The target is an ABM domain-containing protein from Pacificibacter.

Target sequence: MKNIQIVETVTFRSFAGGNPQAVAQASNAMTPFLVRQTGFISRRLPVGDDGIWLDHVQWANMDAAQAAAKAISSAPKAETLLALIDIQSATMRHDTLINAQAT

Starting antibody Fv, with each chain numbered sequentially: VH: EVQLQQSGAELARPGASVKLSCKASGYTFTDFAIQWVKQRPGQGLEWIGAINLQLGFKRYIQNFKGKATLTADKSSSTAYMQLSSLASEDSAVYYCARRDDNTGTGEMQYWGQGTSVTVSS VL: DIVMTQSPASLSMAIGEKVTIRCITSTDIEKSLNWYQQKPGEPPKLLISEAYILQPGVPSRFSSSGYGTDFVFTIENMLSEDVADYYCLQYYNSTTTFGGGTKLEIK

Co-folded model of the target and the binder:
Amino acid sequence: MKNIQIVETVTFRSFAGGNPQAVAQASNAMTPFLVRQTGFISRRLPVGDDGIWLDHVQWANMDAAQAAAKAISSAPKAETLLALIDIQSATMRHDTLINAQAT
Amino acid sequence: EVQLQQSGAELARPGASVKLSCKASGYTFTDFAIQWVKQRPGQGLEWIGAINLQLGFKRYIQNFKGKATLTADKSSSTAYMQLSSLASEDSAVYYCARRDDNTGTGEMQYWGQGTSVTVSS
Amino acid sequence: DIVMTQSPASLSMAIGEKVTIRCITSTDIEKSLNWYQQKPGEPPKLLISEAYILQPGVPSRFSSSGYGTDFVFTIENMLSEDVADYYCLQYYNSTTTFGGGTKLEIK
């Protein structure tokens, strides 16, 4: 239990005018900001058939996740993404990463 | 019962700032965004902006960028709107409303009673 | 910001007449439109969501139609209790806008 990583999960809907390509592009534009945040490990952004997006980010610990959350509202590229998503529909949770497998 | 209780009337001078409050009860405060609406005397409704209470993200319509600042205190279940550099055109009733998203519609079903702001010299 | 042009700005109708209020949008908003009623001294009340969905407790004489840029709100058989201001609202993108409002009075 020596390194307790955190998974931050944000769910949201896009607006009717926010097509998946535009959301993906705006999300990718956030990458330079995210990779510079202390404790960033990985990010995945699937979208369901129901139109609900899930922004899945791994952090090294809770302090890293919380620091990044405070910084992201002022990130240079955040406005483009925020214009496409229904931020009022968004929910966030933090979970302890118990196990992860990758190839 | 869902209730949004707004702070009392404000009388301010030009150039001052005021901070309006909206205290929520009857539900889990962070489960719903809070929206703010302006209405000048005898005039229509004007959407100001909204704050997501879980992530802290805020959205403002262009005319209120730099004029309004939305904040919240989760421990007291209270949303705030600060209006800066007050002028006569800021004299209005200001409402807070809870955003209900039952079908992705962003409904404003629950409203506060409104706070009157009067700016006079 | 999406501009909402609501007409007429005021309307005088007799009891029992049909009320028609129009909302035109500056861009295609699909069905992302709500209708609100506001009586003097009260906060607004949501009547219709998603362009068509009547809220619980709202009488069936209220209805709305439209898609894209042109929306119509209707009251069949106006009653004295329907005297109010009416507003359309779009929620298509990250900033929400109201129409200019329609003041409904009894003739």

All structures and binding effects described here are computed predictions, and none has been measured.

## Trial 1: light-chain 94

Q: What happens with S to R at light-chain position 94, in CDR-L3?

A: The variant underperforms the starting design in silico. The serine rests against target F15 and A83. Arginine keeps F15 and forms a salt bridge with target E79, but gives up A83, while heavy-chain L55 loses target V10 and heavy-chain R59 loses target I87. The new charge pair apparently does not repay the lost packing, so the start remains the working design.

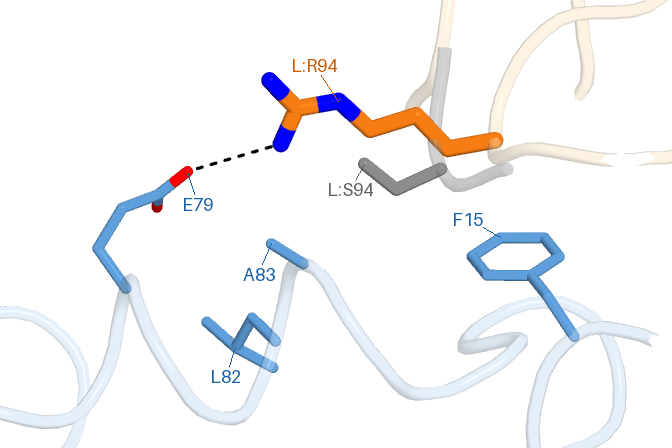
S to R at light-chain position 94 is shown near target F15, E79 and A83, with the old side chain gray, the new one orange and target residues blue. These views use one predicted model apiece and draw its polar contacts as dashes; a bond that most other predictions lack is treated as absent in the text.

## Trial 2: heavy-chain 57 and light-chain 92

Q: How does F to K at heavy-chain position 57 fare together with Y to L at light-chain position 92?

A: Predicted affinity is far lower, and the pair is dropped. Heavy-chain F57, in CDR-H2, lies against target I72, S73, L82 and I87, while light-chain Y92, in CDR-L3, touches A16 and G17. The variant cannot be placed reliably on the target, so its contacts are unknown. A charged lysine plausibly suits the mostly hydrophobic patch poorly, though neither swap is isolated here.

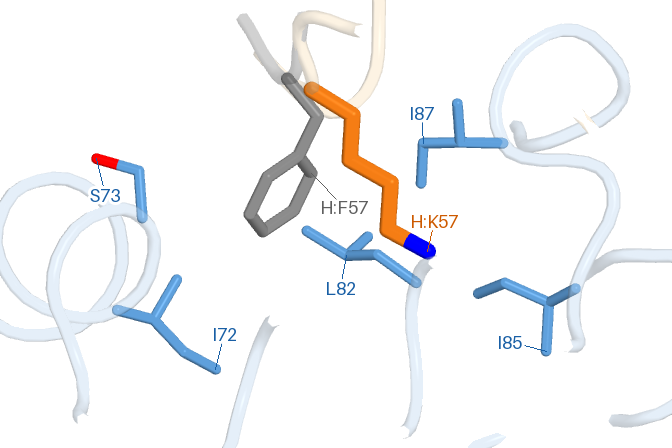
F to K at heavy-chain position 57 is overlaid on the earlier pose, near target I72, S73, L82 and I87.

## Trial 3: heavy-chain 50 and 57

Q: What about A to L at position 50 and F to R at position 57, both in heavy-chain CDR-H2?

A: This pair underperforms by a wide margin in silico and is discarded. Again, no trustworthy binding pose emerges. Leucine may crowd target Q88, which the small alanine touches, and arginine may bring charge onto the hydrophobic patch. Either could be responsible.

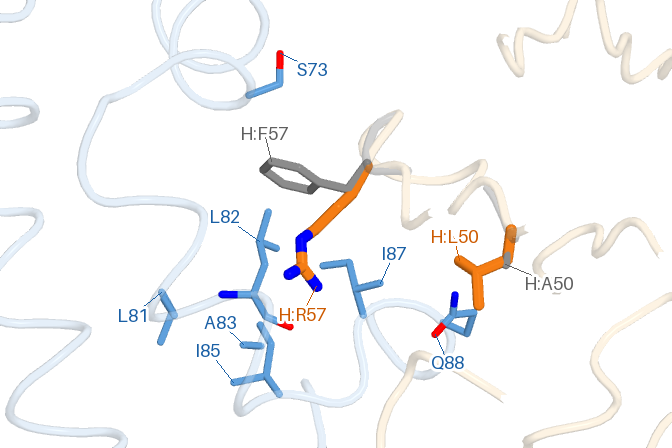
F to R at heavy-chain position 57 and A to L at position 50 are overlaid on the earlier pose, near target L82, I87 and Q88.

## Trial 4: heavy-chain 57 and 104

Q: What follows from F to W at position 57 and G to R at position 104 of the heavy chain?

A: Predicted affinity is higher, and both swaps enter the working design. Tryptophan keeps target L82 and I87 and trades I72 and S73 for I85 and A90, a surface that should suit its broad ring. In CDR-H3, where glycine had no lasting contact, R104 lies against target R13 despite their like charges. Heavy-chain R99 loses target D86 and Q88, and heavy-chain L55 loses T91. Better hydrophobic packing is a plausible explanation, but neither swap can take the credit alone.

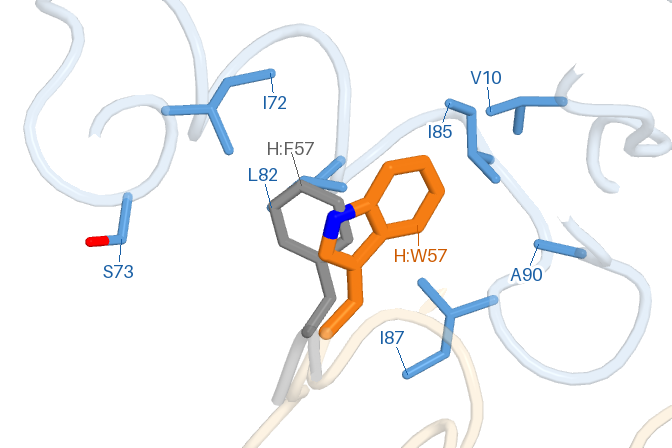
F to W at heavy-chain position 57 is shown among target I72, L82, I85, I87 and A90.

## Trial 5: heavy-chain 58

Q: What does K to I at heavy-chain position 58 do?

A: Predicted affinity is about the same, and the lysine stays. Either side chain at this CDR-H2 position only grazes target I87, probably too lightly for the added hydrophobicity to matter.

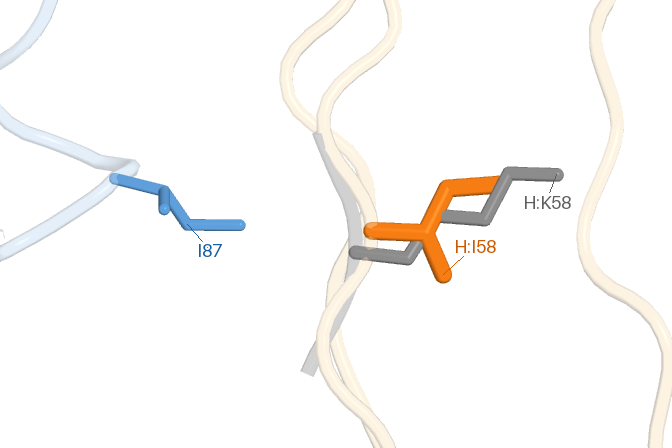
K to I at heavy-chain position 58 is shown beside target I87.

## Trial 6: light-chain 92

Q: How does Y to S at light-chain position 92 compare?

A: It roughly matches the working design in silico and is not adopted. Tyrosine lies against target A16 and G17, whereas serine merely brushes F15. The ring's contact with this loop seems to contribute little.

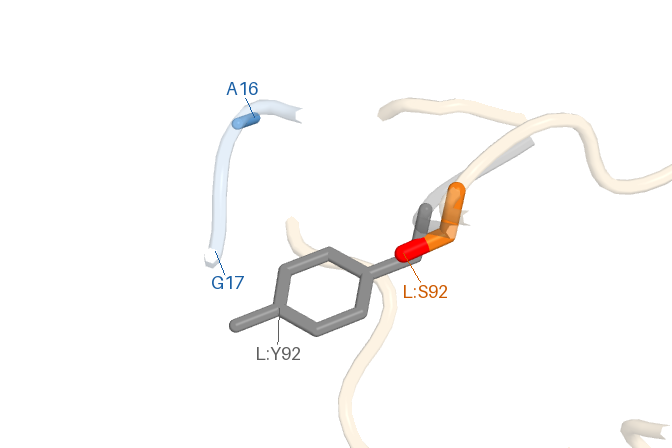
Y to S at light-chain position 92 is shown near target A16 and G17.

## Trial 7: heavy-chain 106

Q: What is the effect of G to N at heavy-chain position 106, in CDR-H3?

A: The variant outperforms in silico and becomes the working design. Glycine hardly reaches target Q88, but the asparagine amide hydrogen-bonds to it. Heavy-chain R99 also recovers its salt bridge with target D86 and its packing against Q88. The swap likely helps through both the new bond and the restored neighboring contacts.

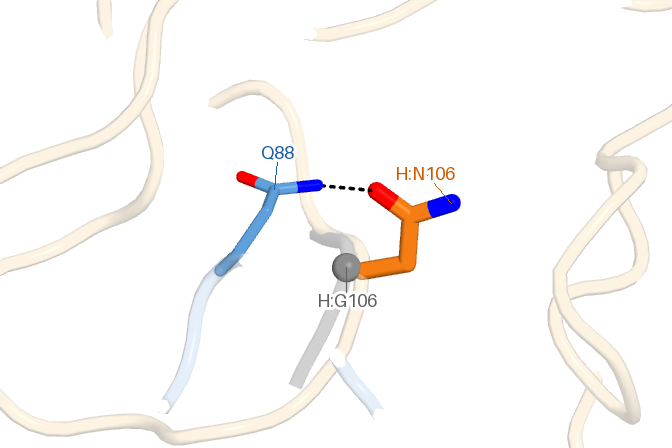
G to N at heavy-chain position 106 is shown beside target Q88.

## Trial 8: light-chain 95 and 96

Q: How do T to N at position 95 and T to F at position 96 fare in light-chain CDR-L3?

A: Together they give higher predicted affinity, and both are carried forward. Neither threonine has a lasting target contact, nor does N95, but F96 settles against target F15. Meanwhile, heavy-chain R59 loses target E79 and L82, and heavy-chain N106 loses its bond to Q88. The meeting of aromatic rings may offset those losses, although the swaps are not tested separately.

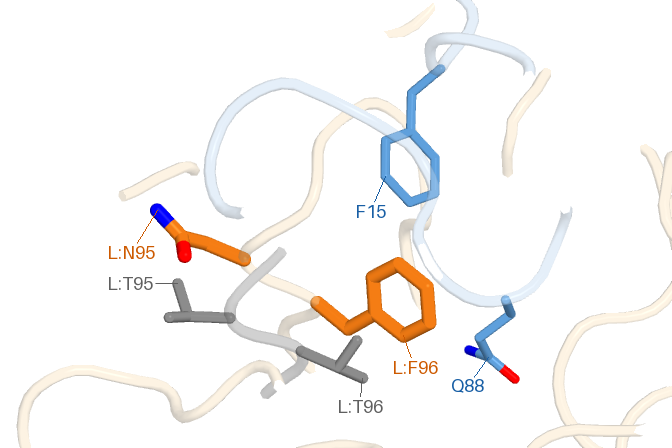
T to F at light-chain position 96 and T to N at position 95 are shown with target F15 and Q88.

## Trial 9: light-chain 92

Q: What does Y to L at light-chain position 92 do on its own?

A: Predicted affinity is lower, so tyrosine stays. Both residues pack against target A16 and G17 and make a backbone-to-backbone hydrogen bond with G17. The contacts do not explain the decline, especially since serine was tolerated in an earlier working design.

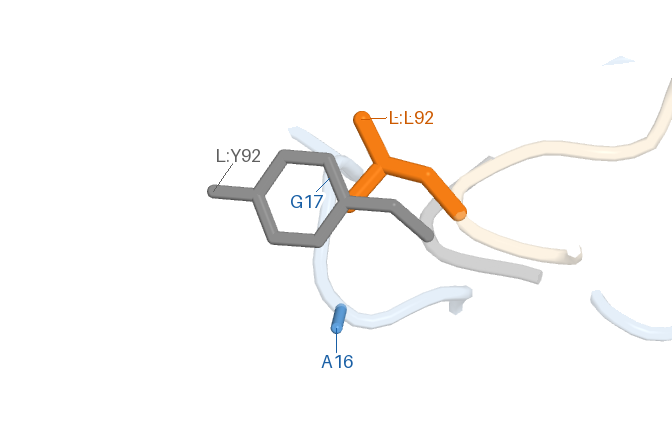
Y to L at light-chain position 92 is shown beside target A16 and G17.

## Trial 10: heavy-chain 55

Q: What comes of L to F at heavy-chain position 55, in CDR-H2?

A: The swap underperforms in silico and is set aside. Phenylalanine touches target V10, A90, T91 and M92 just as leucine does, but nearby heavy-chain W57 loses its contacts with V10 and I85. The larger, stiffer ring may nudge the tryptophan out of place.

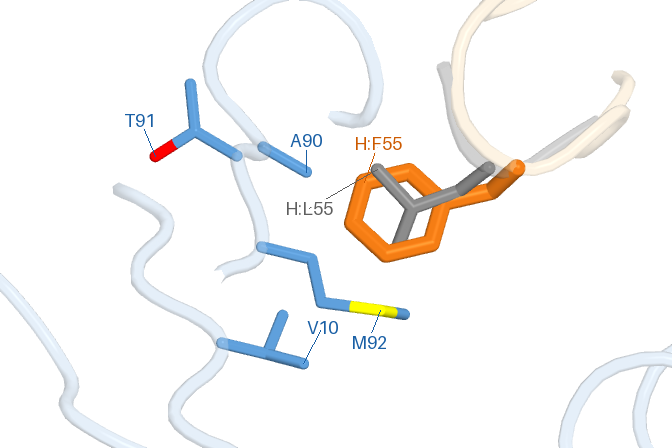
L to F at heavy-chain position 55 is shown with target V10, A90, T91 and M92.

## Trial 11: light-chain 32 and 93

Q: What happens with S to K at position 32 and N to S at position 93 of the light chain?

A: Predicted affinity is lower, and neither is kept. In CDR-L1, lysine packs against target A16, which serine only skims, while CDR-L3 position 93 stays at the fringe of F15. Heavy-chain E107 gains a hydrogen bond to target Q88 and light-chain S94 gains packing with A83, but heavy-chain A50 loses Q88. These mixed shifts offer no clear cause.

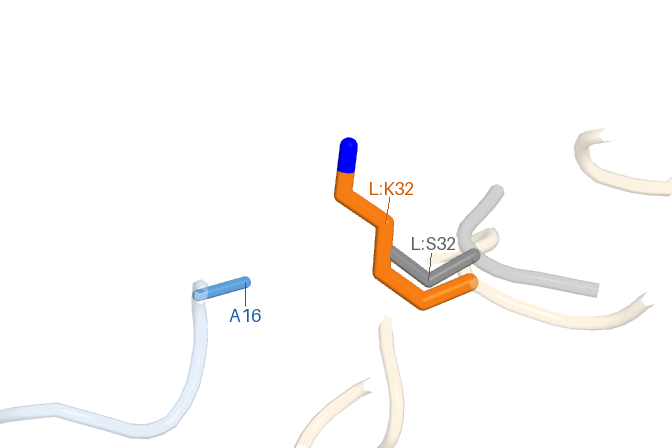
S to K at light-chain position 32 is shown beside target A16.

## Trial 12: light-chain 92

Q: How does Y to W at light-chain position 92 fare?

A: It is about level in silico, leaving the working design unchanged. Tryptophan preserves the packing against target A16 and G17 and the backbone bond to G17. Its larger ring finds no new partner.

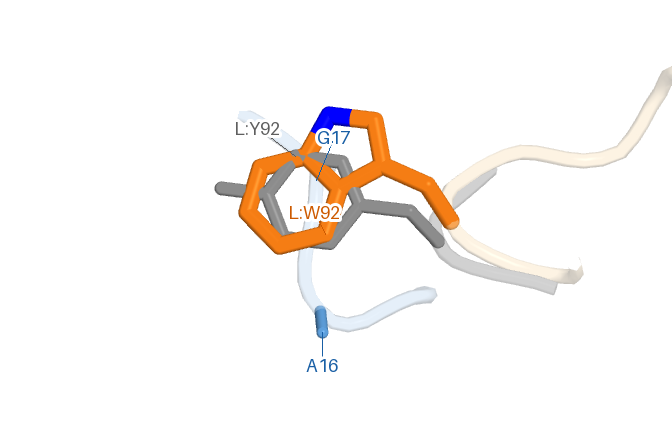
Y to W at light-chain position 92 is shown beside target A16 and G17.

## Trial 13: light-chain 52 and 96

Q: What results from Y to T at position 52 and F to P at position 96 of the light chain?

A: Predicted affinity barely moves, and the pair is not taken up. Position 52, in CDR-L2, has no persistent target contact either way. Proline gives up the packing of F96 against target F15, while heavy-chain N106 regains its hydrogen bond to Q88. These effects may cancel, which suggests that the aromatic contact is replaceable.

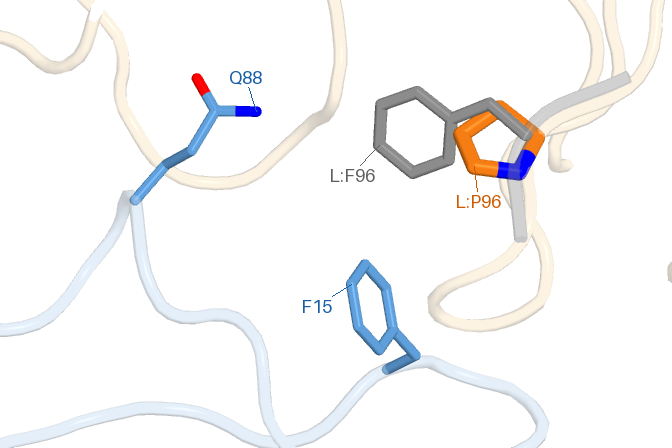
F to P at light-chain position 96 is shown with target F15 and Q88.

## Trial 14: heavy-chain 59 and 99

Q: What about R to P at position 59 and R to K at position 99 of the heavy chain?

A: Predicted affinity is much lower, so both arginines remain. Proline abandons the contacts of R59 with target A83 and I87 and may distort CDR-H2. In CDR-H3, the shorter lysine still touches target Q88 but loses the salt bridge with D86. Heavy-chain A50 also loses Q88 and W57 loses A90, despite new packing by heavy-chain N52 and light-chain S94. The blame cannot be assigned to one swap.

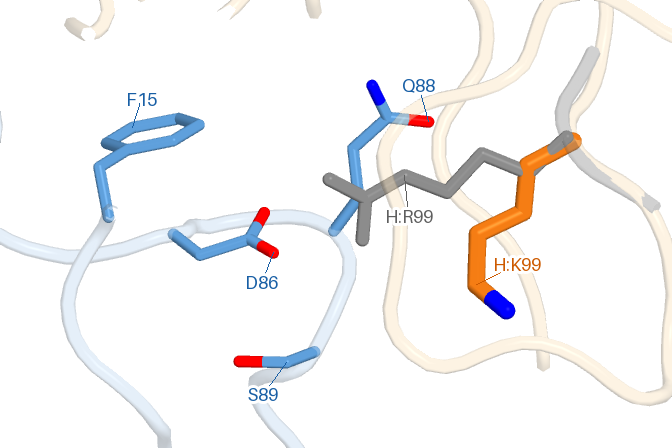
R to K at heavy-chain position 99 is shown near target D86 and Q88.

## Trial 15: heavy-chain 33 and 52

Q: How do A to Y at position 33 and N to S at position 52 of the heavy chain compare?

A: They underperform heavily in silico and are left out. In CDR-H1, alanine touches target Q88, while tyrosine also reaches I87 and adds a backbone hydrogen bond with Q88. However, heavy-chain Q35 and A50 both lose Q88. In CDR-H2, serine touches target I87 but lacks the asparagine's hydrogen bonds to the backbone of I87 and A90. Gains by heavy-chain R59 and light-chain S94 do not compensate. Crowding around Q88, the missing bonds, or both may be the cause.

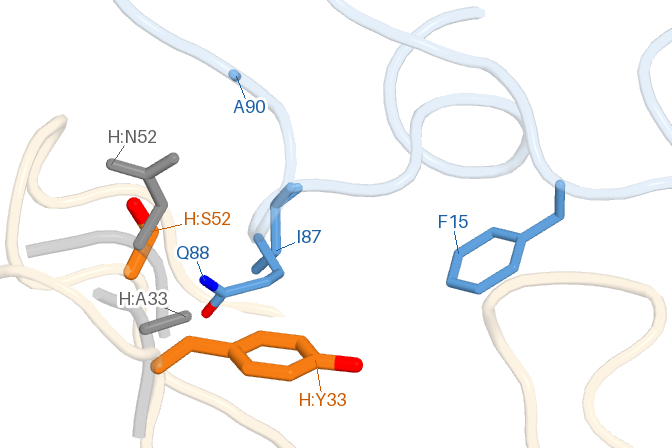
A to Y at heavy-chain position 33 and N to S at position 52 are shown with target I87, Q88 and A90.

## Trial 16: light-chain 91

Q: What does Y to F at light-chain position 91, in CDR-L3, do?

A: Predicted affinity is essentially unchanged, and tyrosine is retained. Both rings make only glancing contact with target F15, so the hydroxyl appears to have little role at the interface.

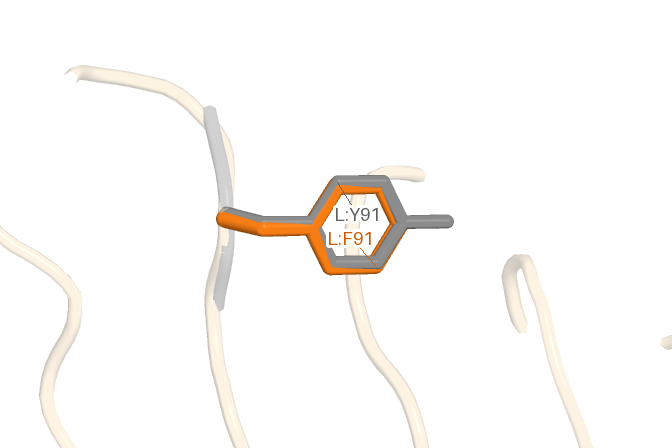
Y to F at light-chain position 91 is shown, with no target residue near enough to draw.

## Trial 17: heavy-chain 107

Q: What is the effect of E to G at heavy-chain position 107, in CDR-H3?

A: The variant underperforms in silico, and glutamate stays. Its faint contact with target Q88 disappears, and heavy-chain L55 loses target V10. So light a contact hardly explains the result, but glycine may make the loop more flexible.

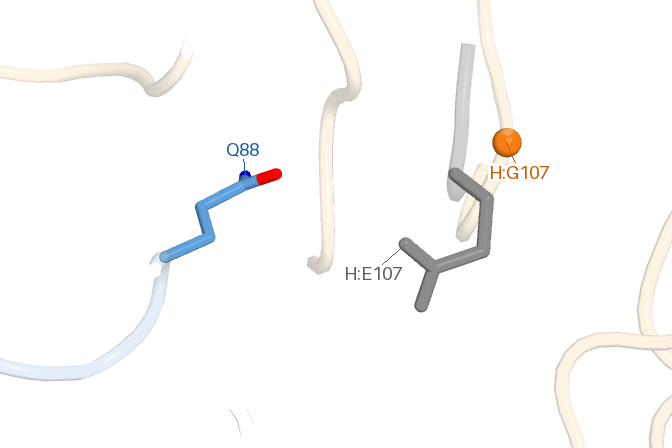
E to G at heavy-chain position 107 is shown near target Q88.

## The best design and what the target favors

The best design is the one from trial 8, carrying heavy-chain W57, R104 and N106 and light-chain N95 and F96. It far outperforms the start in silico, and its interface is modelled with confidence.

Final sequence: VH: EVQLQQSGAELARPGASVKLSCKASGYTFTDFAIQWVKQRPGQGLEWIGAINLQLGWKRYIQNFKGKATLTADKSSSTAYMQLSSLASEDSAVYYCARRDDNTRTNEMQYWGQGTSVTVSS VL: DIVMTQSPASLSMAIGEKVTIRCITSTDIEKSLNWYQQKPGEPPKLLISEAYILQPGVPSRFSSSGYGTDFVFTIENMLSEDVADYYCLQYYNSNFTFGGGTKLEIK

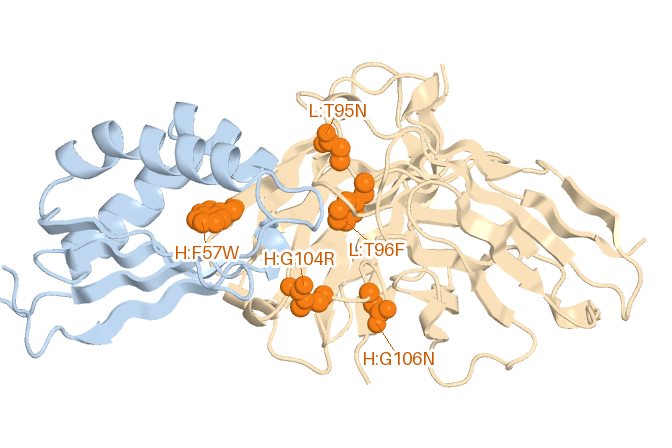
The final complex is shown with the target pale blue, the binder pale orange and the side chains that differ from the start as orange spheres.

The predictions favor hydrophobic coverage from heavy-chain CDR-H2. A large aromatic at position 57 covers target V10, L82, I85, I87 and A90, and leucine suits position 55 better than phenylalanine against V10 and A90 to M92. Heavy-chain N52 and Q54 supply amides that hydrogen-bond to the target backbone, and R59 lies along A83 and I87.

Around target Q88, the models favor small residues at heavy-chain 33 and 50, with Q35 as a hydrogen-bond partner, asparagine over glycine at 106 and glutamate over glycine at 107. Heavy-chain R99 pairs with target D86, and framework K65 with E79. Heavy-chain R104 touches target R13, but its own value is untested.

The light chain covers target F15 to G17. Serine is preferred to arginine at 94, F96 offers an apparently replaceable aromatic contact, and position 92 tolerates tyrosine, tryptophan or serine, though leucine fares worse.

The predictions argue most strongly against positive charge at heavy-chain 57, bulk at 33 or 50, and replacing N52, R59 or R99, although each of these warnings rests on paired swaps.